# An antibody Fv against the strands and C-terminal tail of a lupin S-protein homolog

The surface this Fv covered on its target, an S-protein homolog from Lupinus, consisted of β-strands bearing aromatic and aliphatic side chains, a short polar loop and a glycine-tipped C-terminal tail. All structures and outcomes here came from computation, and no affinity was measured.

Target sequence: MTTVYYIALFLVLACTFSNTINAAPGEVKIGLQTIIPTTGLVHFSCDSGGRFDLNRNEVHDWTVPSDKIEHCFAVWNQTSCYFNAYDDSDKGHFAVHWIVEEVAFYRSQDDLLNWELRAQWGG

Starting Fv: VH: QVQLVQSGAEVKKPGSSVKVSCKASGGTDIVYLISWVRQAPGQGLEWMGGIYPIFGTANYAQKFQGRVTITADESTSTAYMELSSLRSEDTAVYYCARSDPKKMALNFWGQGTLVTVSS VL: DIVMTQSPDSLAVSLGERATINCKSSQSLLNIVKGKSYLAWYQQKPGQPPKLLIYWANTLESGVPDRFSGSGSGTDFTLTISSLQAEDVAVYYCQQFFKLPYTFGQGTKVEIK

Computed backbone of the complex, before any changes:
């Protein structure tokens, strides 16, 4: 993952999330973007977020109750990933941001500045 | 717990097709993979392909690509495996198996369906 | 495709003795974030479907006797039966579930010596 990757990711997420409806009290906003190469969709199923598919650079936003874990399952390129889009490690934050790339899933909380490796394709 | 019940044994001629069903009961998971695994007499286990019913996406082992079609009907909790252009070496027991999203291993297995291909 | 290779192909062990089965994968099965290797062990008795014994390389499935254990990580894995019982006579398979297509080892037949 390169500095150019982070800069492009930051600009896209900042623009996208600035256009979303603010979450109600007791809710947390989740934003997820894929930056996987142009071929194929990434298929997602999340507890509150439902079923959605993303092409490269597309973003999906949804809200979840702050007192429930948001379980998600993703399928792409003959592999899968189970991950928690929101869990206890996110408590106290108002937004959770995700970037999904060819190897791994990265998360940032609130400010899009600090990214953590939280999941990896495999399964 | 999840129970998988398969359709009954079949005897087929070379060149024909067979379609085996696998009906699930007792599960509540929305996301799961249904796999088809075959075992020729005296041989090991061979994964043929699988489907995520919620996504409608099927994957096939290269050996079976072009001859196998795997489908699922979520409304009846039933998956199907169809193998075409049958040959005598396709004589085997065909299992369906299901993994859940947390374990991901194949923790539920059907009883198996014997398919015999003979001239 | 990830190739799974078991050794030995067959194994004869006296009752009450230890049985050890090895499995190697052609690629790492380790999910470094979760710290788990996506390898399973199955037992199959004649006329029956396979039965899951161990998943994530070392996690025992519910209802499986604790004489069964799994070890290893990445590419090298071992199934151990600490004290072989008569009902443990079966064929044992390793299987990767790291990515599709899923693949099995060729199997190891365990017999009483």
């Amino acid at each position: 993952m390169t500095t150019v990757y982070y800069i492009a990711l930051f600009l896209v997420l900042a623009c996208t999330f600035s256009n979303t409806i603010n979450a109600a009290p007791g809710e947390v906003k989740i934003g997820l973007q894929t930056i996987i190469p142009t071929t194929g969709l990434v298929h997602f199923s999340c507890d509150s977020g439902g079923r959605f598919d993303l092409n490269r650079n597309e973003v999906h936003d949804w809200t979840v109750p702050s007192d429930k874990i948001e379980h998600c399952f993703a399928v792409w390129n003959q592999t899968s990933c189970y991950f928690n889009a929101y869990d206890d490690s996110d408590k106290g934050h108002f937004a959770v941001h995700w970037i999904v790339e060819e190897v791994a899933f990265y998360r940032s909380q609130d400010d899009l500045l600090n990214w953590e490796l939280r999941a990896q394709w495999g399964g | 717990q999840v129970q998988l019940v398969q359709s009954g044994a079949e005897v087929k001629k070379p060149g024909s097709s067979v379609k085996v069903s696998c009906k699930a009961s007792g599960g509540t998971d929305i996301v799961y993979l249904i796999s088809w695994v075959r075992q020729a007499p005296g041989q090991g286990l061979e994964w043929m392909g699988g489907i995520y019913p919620i996504f409608g996406t099927a994957n096939y082992a290269q050996k079976f690509q072009g001859r196998v079609t795997i489908t699922a009907d979520e409304s009846t909790s039933t998956a199907y495996m169809e193998l075409s252009s049958l040959r005598s070496e396709d004589t085997a027991v065909y299992y369906c198996a299901r993994s859940d999203p947390k374990k991901m291993a194949l923790n539920f297995w059907g009883q198996g369906t014997l398919v015999t291909v003979s001239s | 495709d990830i190739v799974m290779t078991q050794s030995p192909d067959s194994l004869a062990v006296s009752l009450g003795e230890r049985a050890t089965i090895n499995c190697k994968s052609s690629q790492s099965l380790l999910n470094i974030v979760k710290g788990k290797s996506y390898l399973a062990w199955y037992q199959q008795k004649p006329g029956q479907p396979p039965k899951l014994l161990i998943y994530w390389a070392n996690t025992l499935e519910s209802g499986v006797p604790d004489r069964f254990s799994g070890s290893g990580s990445g590419t090298d894995f071992t199934l151990t039966i600490s004290s072989l019982q008569a009902e443990d006579v079966a064929v044992y398979y390793c299987q990767q579930f790291f990515k599709l297509p899923y693949t099995f080892g060729q199997g190891t037949k365990v017999e009483i010596k």

Numbering is sequential along each chain and follows no antibody scheme. At the start, heavy-chain CDR-H2 covered the strands around target H43, F73 and V75. Light-chain CDR-L1 lay along the target's final residues, while CDR-L3 bridged target Q78 and the tail.

## The strand face and its neighbouring loop

Heavy-chain P101F, in CDR-H3, was predicted to weaken binding. The proline had only grazed target F73 and Y82, whereas phenylalanine rested against both, so the contacts did not explain the loss. Proline restricts its own backbone and may have held the loop in a useful shape. The starting Fv remained the working design.

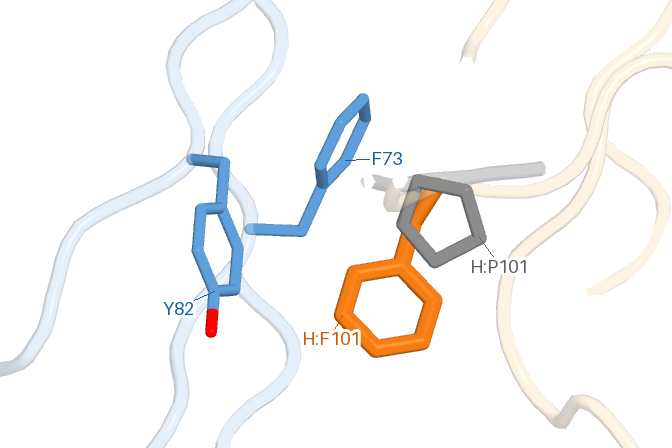
Heavy-chain P101F beside target F73 and Y82, with the old side chain in gray, the new one in orange and target residues in blue. Throughout, dashed lines are the polar contacts of just the one model drawn; the description keeps to bonds found in a majority of the models.

Combining heavy-chain T57Q with light-chain I32L and L100V left predicted affinity about the same. In CDR-H2, glutamine loosened the contact with target H43. The light-chain positions, in CDR-L1 and CDR-L3, lost their backbone hydrogen bonds to target Q120 and Q78, respectively. New contacts may have compensated, including heavy-chain N59 against target Q78 and a hydrogen bond from light-chain Y102 to the backbone of target G123. The mutations were not kept.

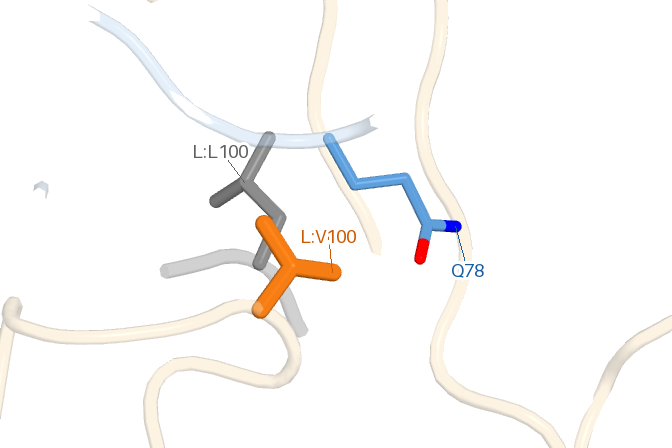
Light-chain L100V next to target Q78.

With heavy-chain Y52W, in CDR-H2, the modelled interaction was essentially unchanged. Tryptophan covered target F73 and V75 as tyrosine had, and also reached S80. The site apparently had room for a larger aromatic group but gained nothing from it, and tyrosine stayed.

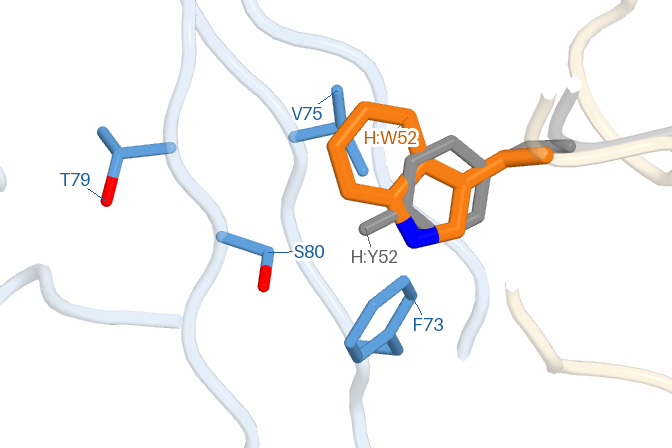
Heavy-chain Y52W with target F73, V75, T79 and S80.

Predicted affinity also held steady when heavy-chain Y52W came with heavy-chain F55T and light-chain K34I. The phenylalanine had spread across target H43, F44, S45, R51 and V75, while the smaller threonine reached only H43 and V75. Heavy-chain I54, however, now leaned on target H43, R51 and V75, and the tryptophan extended to target Q78, T79 and S80, which may have offset the missing ring. In CDR-L1, K34I removed only a faint contact with target Y82. This variant was set aside.

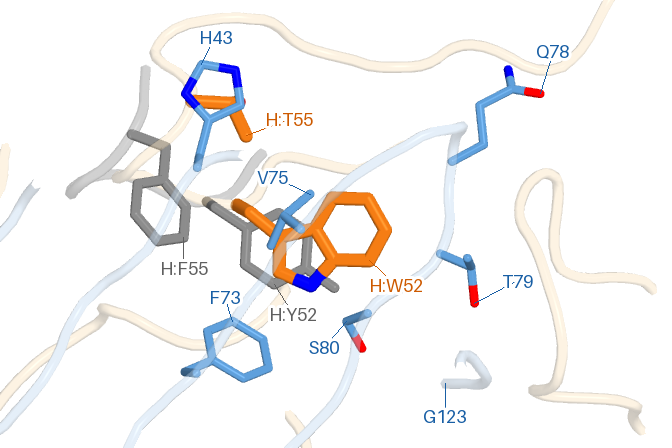
Heavy-chain Y52W and F55T among target H43, F73, V75, Q78, T79 and S80.

## CDR-L1 along the tail and CDR-H2 on the strands

Heavy-chain Y52L with light-chain I32L and Y38H made predicted affinity fall sharply. The variant could not be placed reliably on the target, so its contacts were unknown. It replaced both the heavy-chain tyrosine over target F73 and V75 and the light-chain tyrosine over target G122 and G123. Disturbing these separate patches together may have been too much, though no single mutation could be blamed.

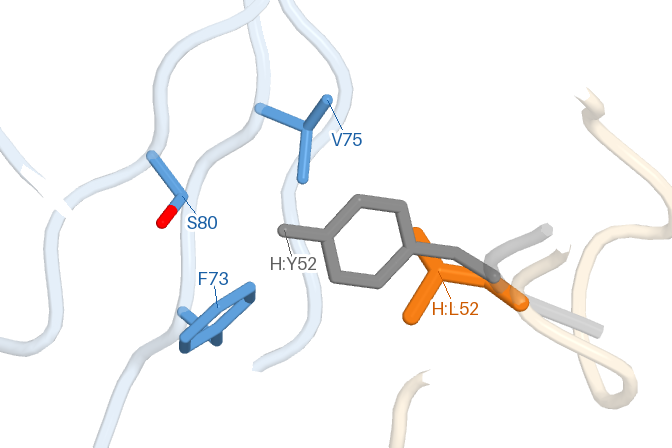
Heavy-chain Y52L, overlaid on the working design's pose, with target F73, V75 and S80.

The modelled interaction got weaker with light-chain Y38N and L100Y. Asparagine hydrogen-bonded to the backbone of target G122 but gave up the ring's packing against G122 and G123. Glycine leaves its backbone exposed, which can suit a flat aromatic partner. The new tyrosine still touched target Q78 but lost the backbone hydrogen bond there, and light-chain F98 lost its bond to target G123. Either mutation could have been responsible, and both were dropped.

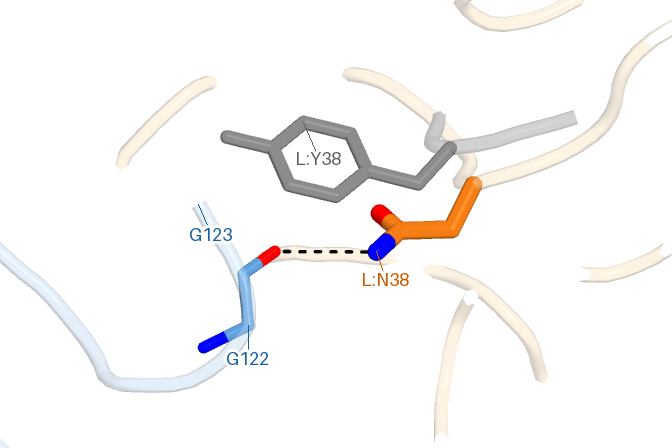
Light-chain Y38N beside target G122 and G123.

Light-chain N31Q made no appreciable difference to predicted binding. Both amides lay against target Q120 and hydrogen-bonded to its backbone, so the extra methylene seemed to be accommodated without adding anything. The working design kept asparagine.

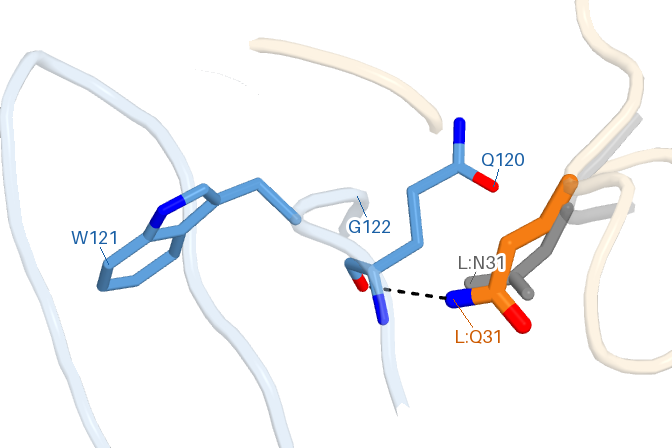
Light-chain N31Q with target Q120, W121 and G122.

A variant carrying heavy-chain Y52F and light-chain Y38D and Y102W was predicted to weaken binding greatly. No dependable model of the complex emerged. Aspartate replaced the ring over the target's terminal glycines with a small charged group, and tryptophan added bulk where CDR-L3 had only brushed target G123. Their effects could not be separated from that of the heavy-chain mutation.

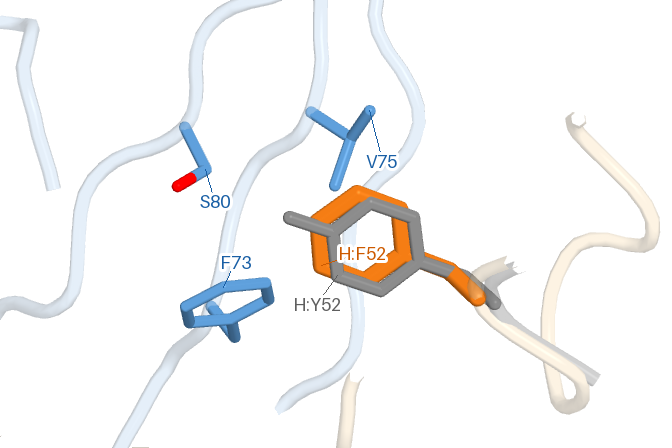
Heavy-chain Y52F in the combined variant, with target F73, V75 and S80.

On its own, heavy-chain Y52F also sent predicted affinity steeply down. Again the binding geometry was uncertain, although only a hydroxyl had been removed. The tyrosine's packing against target F73 and V75 did not explain this. Since tryptophan was tolerated, the position may need an aromatic group with more reach than phenylalanine, or with a polar atom. Neither Y52F variant was kept.

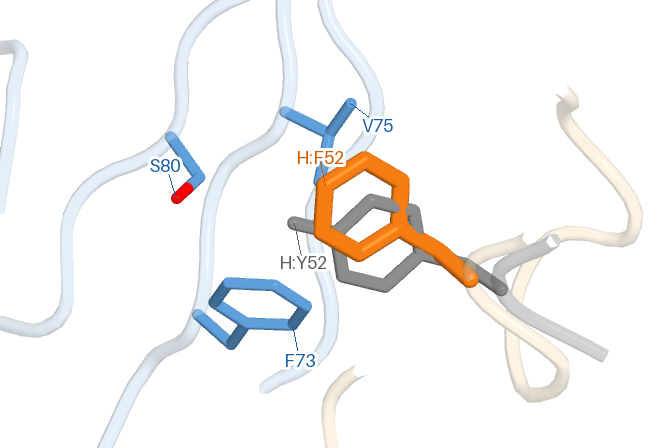
Heavy-chain Y52F alone, with target F73, V75 and S80.

## CDR-L3 and the polar loop

Predicted affinity rose with light-chain K99R. Lysine had made only passing contact with target Q78 and G123, whereas arginine hydrogen-bonded to Q78. Its guanidinium group reaches farther and donates hydrogen bonds from a broad, flat end, which probably suited this loop's amides and carbonyls. The mutation entered the working design.

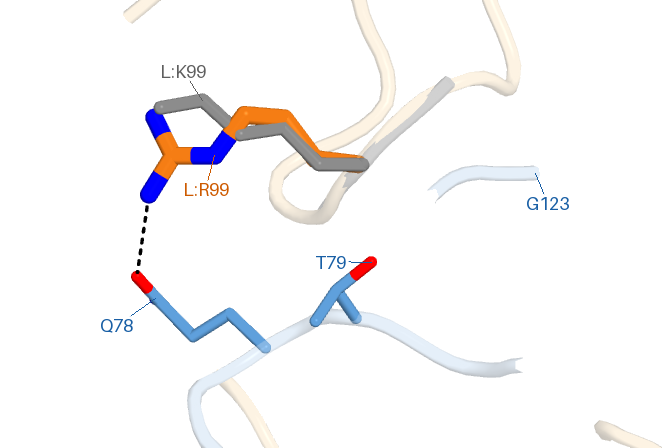
Light-chain K99R near target Q78, T79 and G123.

Adding heavy-chain T57L and light-chain F98N was predicted to strengthen binding. Leucine kept threonine's contact with target H43 while offering more nonpolar surface. Asparagine gave up the ring's packing on target G122, retained the backbone hydrogen bond with G123 and gained one from its own backbone to target T79. Light-chain Y102 also settled against target G123. Removing the ring may have let CDR-L3 sit closer, but neither mutation was tested alone. Both were carried forward.

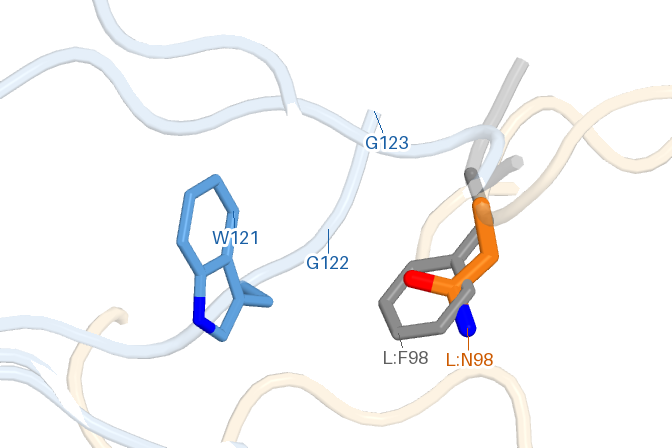
Light-chain F98N beside target W121, G122 and G123.

## The aromatic residues of CDR-H2

In this background, heavy-chain Y52V made the modelled interaction much weaker. Where tyrosine had covered target F73 and V75, valine made no lasting contact with the target. The short, branched side chain probably could not span the gap, and tyrosine was retained.

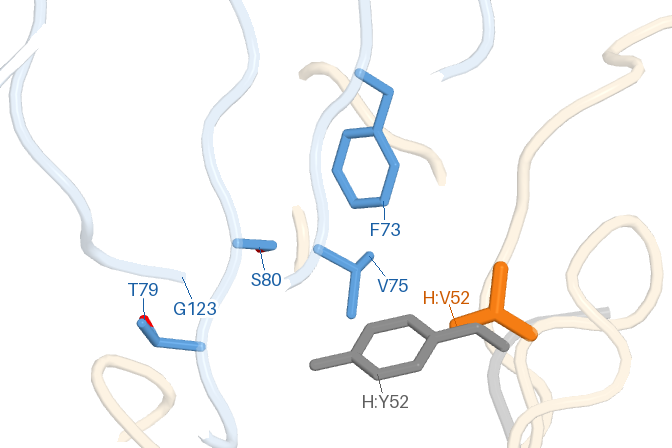
Heavy-chain Y52V with target F73, V75, T79, S80 and G123.

Heavy-chain F55Y brought a large fall in predicted affinity. Tyrosine still met target H43, F44 and R51 but lost phenylalanine's contacts with S45, F73 and V75. A hydroxyl needs space and a polar partner, and accommodating it may have pushed the ring off the hydrophobic patch. Phenylalanine stayed.

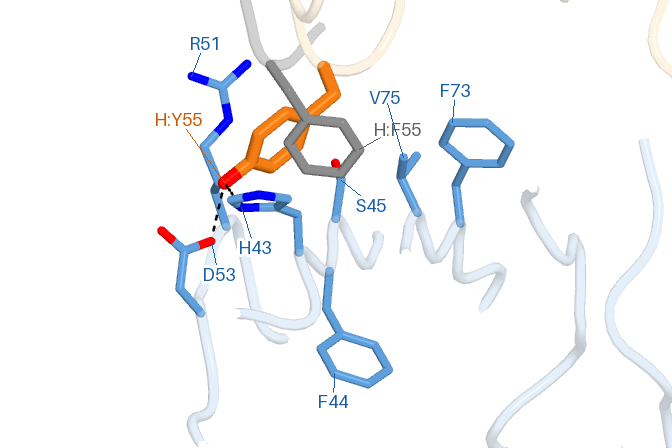
Heavy-chain F55Y among target H43, F44, S45, R51, F73 and V75.

## CDR-H3 and the light-chain loops at the tail

With heavy-chain K102E and light-chain N31D and N98D, predicted affinity rose. Neither lysine nor glutamate at the CDR-H3 position touched the target consistently. Light-chain D31 stayed against target Q120 but lost the hydrogen bond to its backbone, consistent with losing the amide donor. Light-chain D98 preserved the backbone bonds to target T79 and G123, and light-chain R99 gained packing against target T79.

These contacts did not clearly explain the gain. Each mutation made the Fv more negative, so electrostatics may have contributed, perhaps involving target R118, but none could be credited individually. All three were kept.

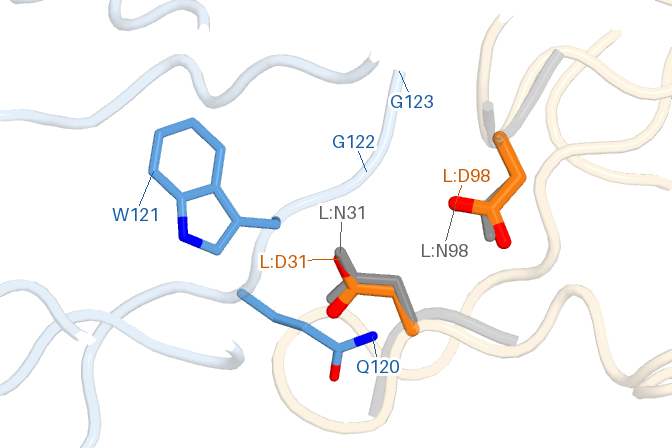
Light-chain N98D and N31D with target Q120, W121, G122 and G123.

## The whole interface

That variant was the best overall, with predicted binding far stronger than at the start. It carried heavy-chain T57L and K102E and light-chain N31D, F98D (by way of asparagine) and K99R.

Final Fv: VH: QVQLVQSGAEVKKPGSSVKVSCKASGGTDIVYLISWVRQAPGQGLEWMGGIYPIFGLANYAQKFQGRVTITADESTSTAYMELSSLRSEDTAVYYCARSDPEKMALNFWGQGTLVTVSS VL: DIVMTQSPDSLAVSLGERATINCKSSQSLLDIVKGKSYLAWYQQKPGQPPKLLIYWANTLESGVPDRFSGSGSGTDFTLTISSLQAEDVAVYYCQQFDRLPYTFGQGTKVEIK

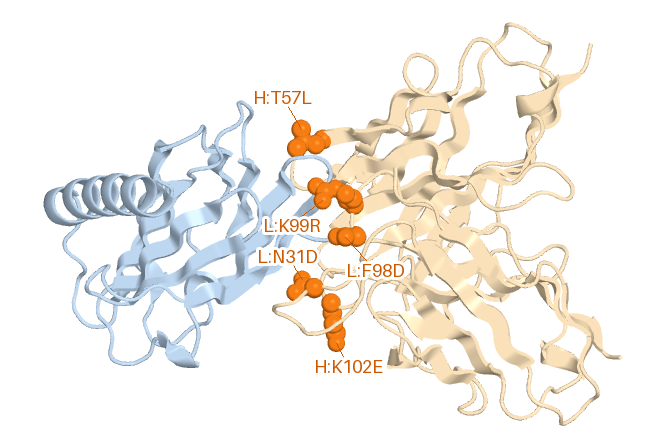
The final complex, with the target in pale blue, the Fv in pale orange and side chains that differ from the start as orange spheres.

On the target's strands, the predictions favored tyrosine at heavy-chain 52 over target F73 and V75, with tryptophan tolerated, and phenylalanine at heavy-chain 55. Leucine at heavy-chain 57, against target H43, belonged to a favorable pair. At the loop and tail, they favored arginine at light-chain 99 and, in combination with other mutations, a small polar residue at light-chain 98 and a more negative Fv. The best design also retained light-chain Y38 over the terminal glycines, light-chain V33 against target L117 to A119, and light-chain L100 with its backbone bond to target Q78.

The predictions argued against phenylalanine or valine at heavy-chain 52, tyrosine at heavy-chain 55 and phenylalanine at heavy-chain 101. Replacing light-chain Y38 also looked risky, though it was never tried alone. Above all, they did not treat tyrosine and phenylalanine as interchangeable on this strand face: heavy-chain 52 fared far better with tyrosine's hydroxyl, and heavy-chain 55 far better without it.